Target, the ArnR1-like winged helix-turn-helix domain-containing protein from Archaeoglobales: MPRKKEGLFDYLDEANVWILKNLKNKKLIYTELMKNSLVSSGAFSTRINQLINLRLVKVEYDQEKRRPFYSLTDTGKRILELLEEIERVHRKVGLGEYRELKEMEKDLKDIM

Starting nanobody binder, numbered sequentially along the chain: EVQLVESGGGLVQAGGSLRLSCVASGITIENSEVAWYRQPPGNERDWVATIVSDVTLYADSVKGRFTVSRDNAKNTLYLQMNSLEPEDTATYYCWDGPSDIWGQGTLVTVSS

Co-folded model of the target and the binder:
């Protein structure tokens, strides 16, 4: 039986996380976000729809700019913060110092 | 070749209705950001309405009067325009976000 894609982690690959990172503390129109993505325009269309459906990205009309803009939802902001913390912890392992590995272990315990 | 072809423009009295169509070929518009823009005589192109995934957005000037929709089977974007006003007079353009391609436009003239 094929597994249904129902969870957040089914959609949090590098490209989708990069889209979220491009919206950190800002809003962008579609073409700006698409140009900054790591993927083709067709793949971007699918991915932005996934992020909207997960309620991590929202689309709103900007009255001053008179066009729709893409931005992170409150949930999207929180999820991105947690993902960046996960990446930070992992980078410490790649840096080679034993002290950094011990600090990473402590950080994981504090987050868990 | 990628094409967007608008139709359905014409002359209509204030208070009337028109339905615009935009047929896409060479690309699939399902799930992508597709939009209507309009260019009033002597002015720059302004955003009218967008559909992306199941989200629809409208410029304040048309909200409640215009409805954007998509028929994926016909690869066609629609704009239903009701309660037309003389300020709605413009050439209406279809735009596909992923391809960044515009149609040639269809003229709508609303007489008082």
């Amino acid at each position: 039986m094929p597994r249904k894609k129902e969870g957040l982690f089914d959609y949090l690959d590098e490209a989708n996380v990069w889209i979220l990172k491009n919206l950190k503390n800002k809003k962008l129109i579609y073409t700006e976000l698409m140009k900054n993505s790591l993927v083709s325009s067709g793949a971007f269309s699918t991915r932005i729809n996934q992020l909207i459906n997960l309620r991590l990205v929202k689309v709103e009309y900007d009255q001053e700019k008179r066009r729709p803009f893409y931005s992170l939802t409150d949930t999207g902001k929180r999820i991105l913060e947690l993902l960046e913390e996960i990446e930070r912890v992992h980078r410490k392992v790649g840096l080679g110092e034993y002290r950094e590995l011990k600090e990473m272990e402590k950080d994981l315990k504090d987050i868990m | 070749e990628v094409q967007l072809v608008e139709s359905g423009g014409g002359l209509v009295q204030a208070g009337g209705s028109l339905r615009l169509s935009c047929v896409a070929s060479g690309i699939t518009i399902e799930n992508s950001e597709v939009a209507w823009y309009r260019q009033p005589p002597g002015n720059e192109r302004d955003w009218v309405a967008t559909i992306v995934s199941d989200v629809t957005l409208y410029a304040d000037s048309v909200k409640g009067r215009f409805t954007v929709s998509r028929d994926n089977a016909k690869n066609t974007l629609y704009l239903q325009m009701n309660s037309l006003e003389p300020e709605d007079t413009a050439t209406y353009y279809c735009w596909d976000g992923p391809s960044d391609i515009w149609g040639q436009g269809t003229l709508v003239t609303v007489s008082s």

All structures and changes in binding described here were predicted by computation rather than measured.

## Mutant 1

Together, p.Ser32Thr and p.Gly97Ala left the nanobody a stronger predicted binder. In CDR3, Gly97 had only grazed target Tyr30, Thr31 and Met34, whereas alanine, with its added methyl group, packed against Tyr30. In CDR1, Thr32 kept serine's faint contact with target Ser45 and also brushed Tyr30. Better packing around this tyrosine may have helped, though neither substitution was tested alone. This became the working design.

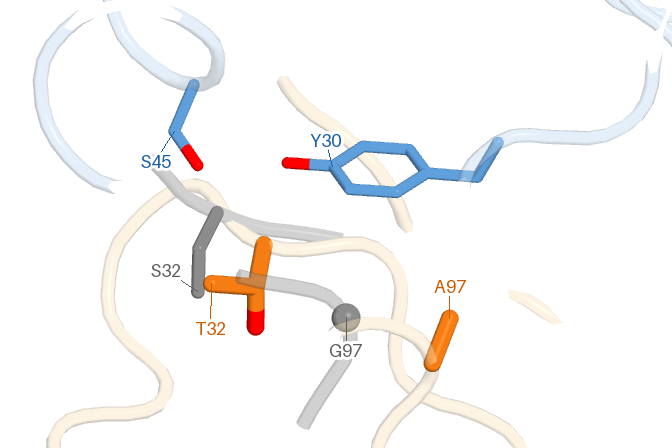
Binder p.Gly97Ala and p.Ser32Thr, with old side chains in gray, new ones in orange, and target Tyr30 and Ser45 in blue. The close-ups each come from a single predicted structure, whose polar contacts are dashed; the discussion ignores those that don't recur across predictions.

## Mutant 2

The CDR substitutions p.Asn31Gln, p.Glu33Tyr and p.Leu57Val greatly weakened predicted binding. Binder Asn31 and Glu33 had hydrogen-bonded to target Asn49 and Tyr70, respectively, while binder Leu57 lay against target Val59, Glu60 and Pro68. The mutant could not be placed reliably, so its contacts were unknown.

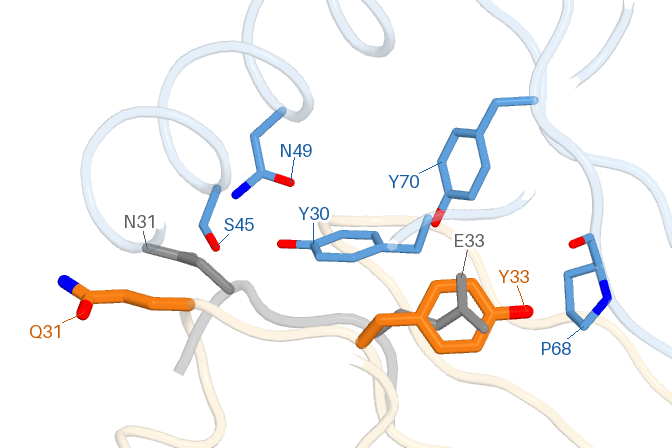
Binder p.Glu33Tyr and p.Asn31Gln, overlaid on the earlier pose near target Tyr30, Asn49 and Tyr70.

## Mutant 3

The computed binding call for p.Glu33Asn was a large loss. Glutamate had packed against target Tyr30 and hydrogen-bonded to Tyr70, and no dependable pose emerged without it. Asparagine is shorter and neutral, which suggested that reach, charge or both mattered beside these tyrosines.

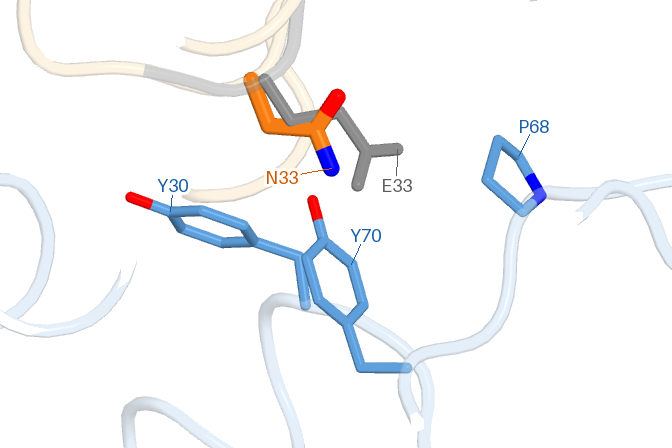
Binder p.Glu33Asn, overlaid on the earlier pose near target Tyr30, Pro68 and Tyr70.

## Mutant 4

According to the prediction, the p.Ala97Met mutant bound far worse than the working design. Alanine had rested against target Tyr30, but with methionine the binder's placement became uncertain. The site probably had room for a methyl group but not for a long side chain.

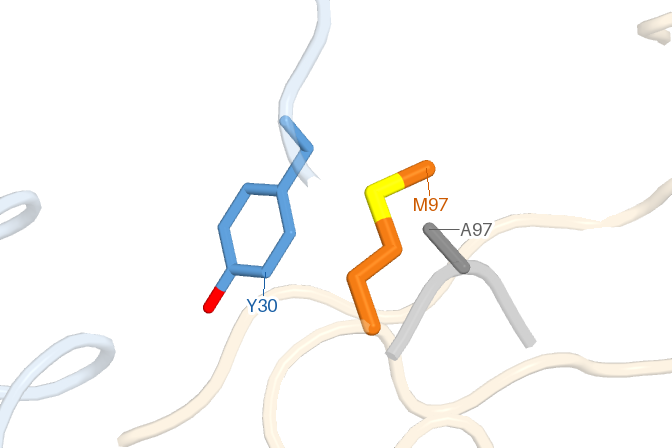
Binder p.Ala97Met beside target Tyr30.

## Mutant 5

Applied to CDR2, p.Ser53Asn yielded a looser predicted binder. Like serine, asparagine packed against target Asn49, and it added a hydrogen bond to target Asn53. These contacts did not explain the loss.

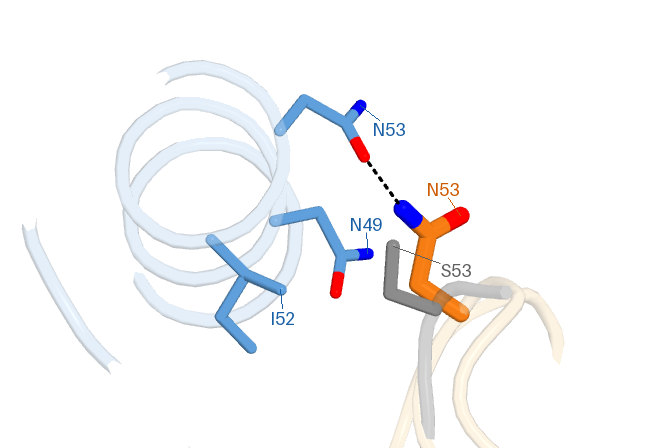
Binder p.Ser53Asn with target Asn49, Ile52 and Asn53.

## Mutant 6

The pair p.Val52Trp and p.Trp95Val left the nanobody a much weaker predicted binder. Binder Val52 had sat against target Val59 and Tyr70, while binder Trp95 only skimmed target Arg67. The mutant had no trustworthy pose. A bulky indole may have crowded the valine's site, although the loss of Trp95 could also have contributed.

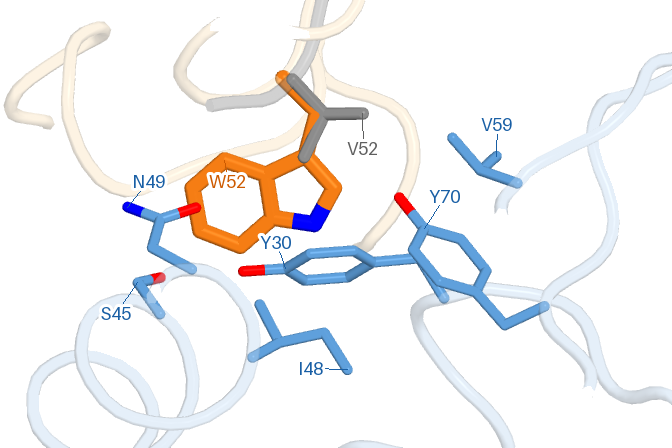
Binder p.Val52Trp, overlaid on the earlier pose near target Ile48, Val59 and Tyr70.

## Mutant 7

The CDR3 substitution p.Pro98Thr strengthened predicted binding. Proline had packed against target Tyr30 and Met34. Threonine kept only the Met34 contact, while binder Ser53 gained a hydrogen bond to target Asn49. Removing the rigid proline ring may have let the binder settle differently. The substitution joined the working design.

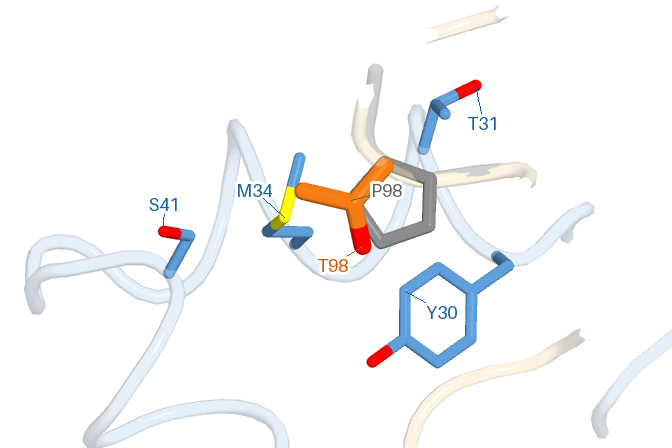
Binder p.Pro98Thr with target Tyr30, Thr31, Met34 and Ser41.

## Mutant 8

For p.Asn31Thr with p.Val52Leu, the predicted result was a large loss of binding. Binder Asn31 had contacted target Ser45 and Asn49, and binder Val52 had contacted target Val59 and Tyr70. The new contacts could not be established. Leucine, though hydrophobic like valine, may have fitted poorly, but its effect was not isolated.

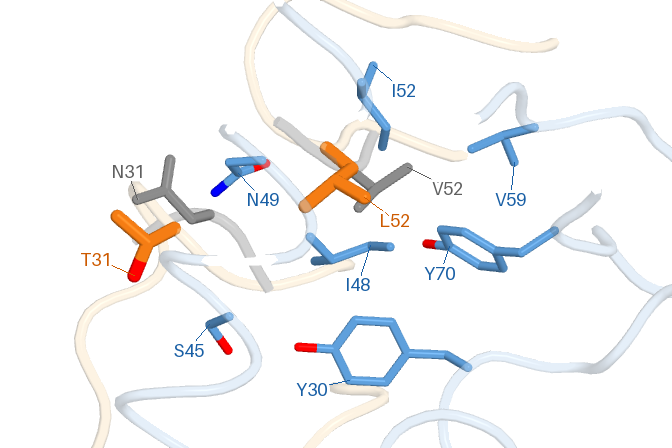
Binder p.Val52Leu and p.Asn31Thr with target Ser45, Asn49, Val59 and Tyr70.

## Mutant 9

The mutant carrying p.Val52Thr, p.Ser53Pro and p.Thr98Ile was predicted to bind far worse than the working design. No reliable complex emerged. The substitutions put a hydroxyl where valine had met target Val59 and Tyr70, removed the serine bonded to target Asn49, and enlarged the residue beside target Met34. Proline may also have strained CDR2.

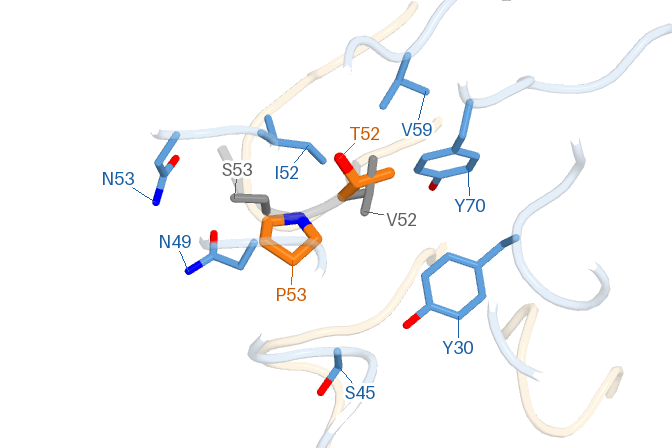
Binder p.Val52Thr and p.Ser53Pro, overlaid on the earlier pose near target Asn49, Val59 and Tyr70.

## Mutant 10

Applying p.Ser53Ala, p.Asp54Ser and p.Val55Ile yielded a binder predicted to be about equivalent to the working design. Binder Ala53 still packed against target Asn49 but lost the hydrogen bond. Two marginal contacts firmed up: binder Ser54 hydrogen-bonded to target Asn53, and binder Ile55 packed against target Ile52. The gains and the loss may have cancelled, and the substitutions were not kept.

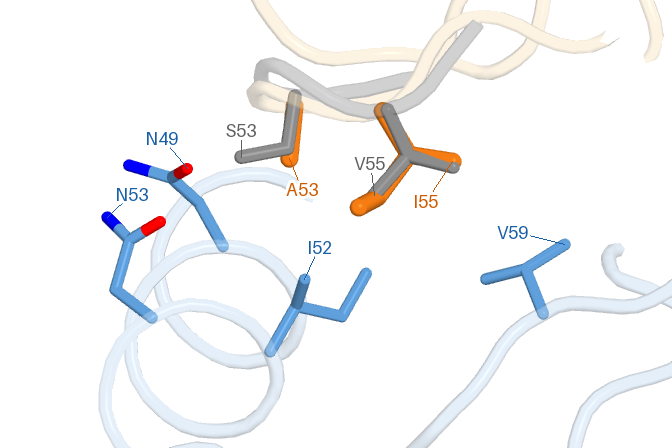
Binder p.Ser53Ala and p.Val55Ile with target Asn49, Ile52, Asn53 and Val59.

## Mutant 11

Combined, p.Ser53Gly, p.Leu57Glu and p.Thr98Ser left a far weaker predicted binder. The original residues had met target Asn49, Pro68 and Met34, respectively, and the mutant's pose was uncertain. A carboxylate beside the nonpolar ring of Pro68 was one plausible cost, and the two trimmed side chains were another.

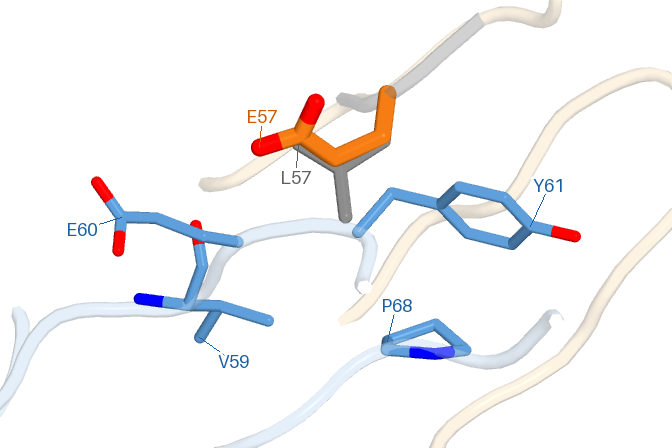
Binder p.Leu57Glu, overlaid on the earlier pose near target Val59, Glu60, Tyr61 and Pro68.

## Mutant 12

The CDR substitutions p.Asn31Arg, p.Thr50Gly and p.Ser53Thr strengthened modelled binding. Where asparagine had packed against target Ser45 and Asn49, Arg31 made a backbone hydrogen bond to Asn49. Binder Thr53 lost serine's hydrogen bond but packed against both target Asn49 and Ile52, plausibly helped by its extra methyl group. Binder Gly50 gave up threonine's contact with target Pro68, which binder Trp47 now touched, and binder Val55 gained packing on target Val59. No single substitution could be credited, and all three entered the working design.

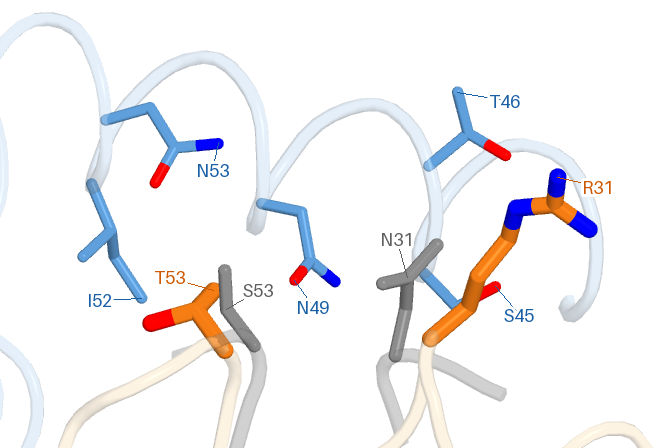
Binder p.Ser53Thr and p.Asn31Arg with target Ser45, Asn49 and Ile52.

## Mutant 13

The computed call for p.Val52Phe, p.Val55Met and p.Trp95Tyr was a loss of binding. Binder Phe52 kept valine's contact with target Val59 and added Pro68 and Tyr70. However, the binder's packing at positions 55 and 95 faded to glancing contacts with target Val59 and Thr31, and binder Leu57 came off target Pro68. The phenyl ring may have gained its contacts at its neighbours' expense.

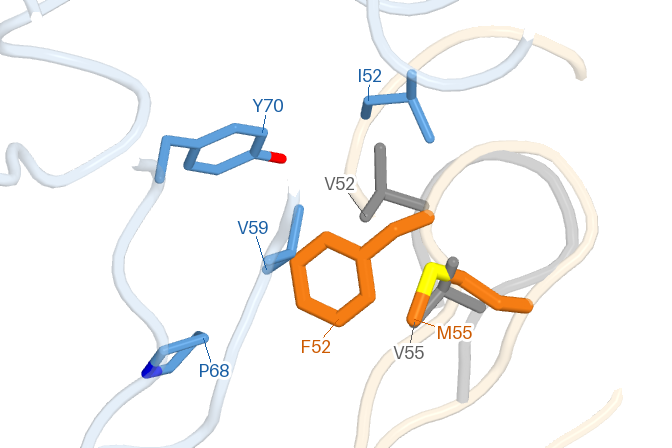
Binder p.Val52Phe and p.Val55Met with target Ile52, Val59, Pro68 and Tyr70.

## Mutant 14

By prediction, the mutant with p.Thr53Ile, p.Leu57Asn and p.Ala59Met bound far worse than the working design. Binder Ile53 retained threonine's contacts. Binder Asn57 packed against target Tyr61 instead of Val59, Glu60 and Pro68, and binder Met59 hardly reached that tyrosine, where alanine had packed. Losing leucine's hydrophobic cover of the target strands was a likely contributor.

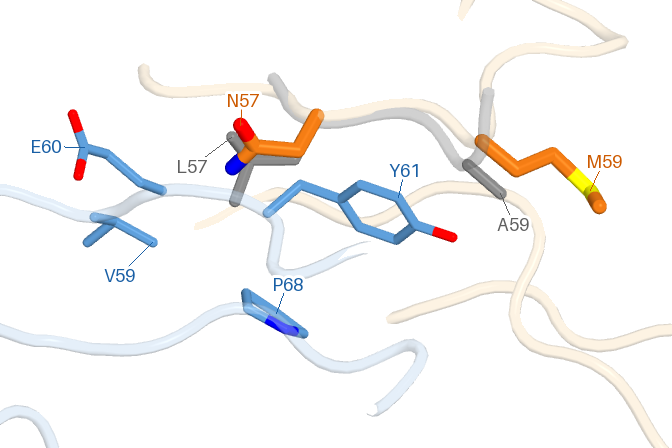
Binder p.Leu57Asn and p.Ala59Met with target Val59, Glu60, Tyr61 and Pro68.

## Mutant 15

Applied to CDR1, p.Arg31Leu and p.Glu33Met yielded a much looser predicted binder. The backbone hydrogen bond at binder position 31 moved from target Asn49 to Ser45. Methionine still touched target Tyr30 but lost glutamate's packing and hydrogen bond with Tyr70. Alongside p.Glu33Asn, this suggested a need for the carboxylate, although Leu31 may have shared the blame.

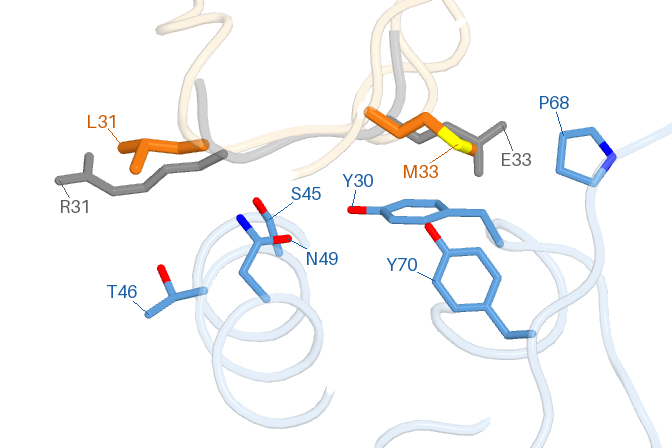
Binder p.Glu33Met and p.Arg31Leu with target Tyr30, Ser45, Asn49 and Tyr70.

## Mutant 16

Together, p.Tyr58Lys and p.Ala59Leu left a weaker predicted binder. Lysine lost tyrosine's faint contact with target Tyr61, while leucine packed there as alanine had. Binder Asp60 lost packing on target Gln63, but binder Arg31 gained some on target Ser45 and Asn49. These mixed changes gave no clear explanation.

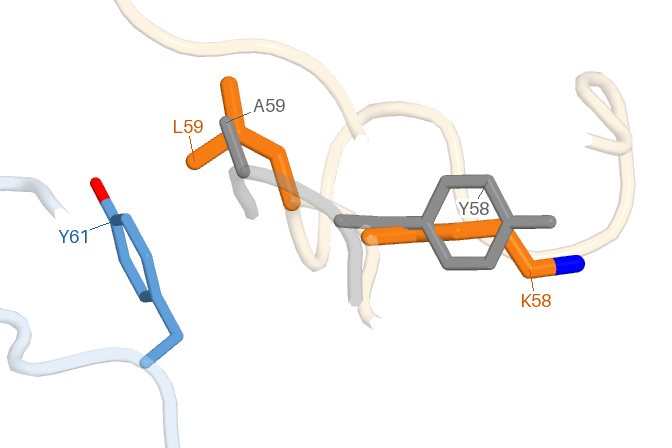
Binder p.Ala59Leu and p.Tyr58Lys beside target Tyr61.

## What the predictions favored

Mutant 12 was the best design, predicted to bind far better than the start and modelled with a confident interface. It carried p.Asn31Arg, p.Ser32Thr, p.Thr50Gly, p.Ser53Thr, p.Gly97Ala and p.Pro98Thr.

Final sequence: EVQLVESGGGLVQAGGSLRLSCVASGITIERTEVAWYRQPPGNERDWVAGIVTDVTLYADSVKGRFTVSRDNAKNTLYLQMNSLEPEDTATYYCWDATSDIWGQGTLVTVSS

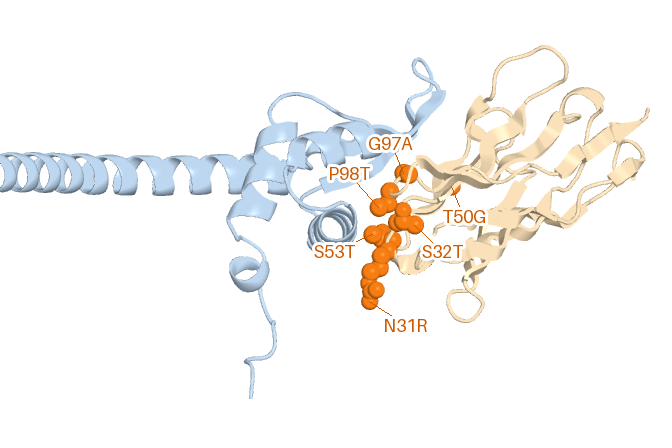
The final complex, with the target in pale blue, the binder in pale orange and side chains differing from the start as orange spheres.

The clearest preferences, backed by single substitutions, lay around target Tyr30. There the predictions favored glutamate at binder position 33, hydrogen-bonded to target Tyr70, along with a small alanine at 97 and threonine over proline at 98.

Along the target strands, they favored modest hydrophobic side chains: binder Val52, Val55 and Leu57 against target Val59, and binder Ala59 against target Tyr61. Binder Thr53 suited the target helix at Asn49 and Ile52. These preferences came from combined substitutions and were less certain. The binder's framework, never varied, supplied a salt bridge from Asp46 to target Arg66, aromatic packing from Trp47 on target Tyr61 and Pro68, and hydrogen bonds from Tyr37 and Asp60 to target Arg67 and Gln63.

In the binder, the predictions argued against replacing Glu33, lengthening Ala97 or placing asparagine at 53, and they disfavored every combination that altered Val52 or Leu57.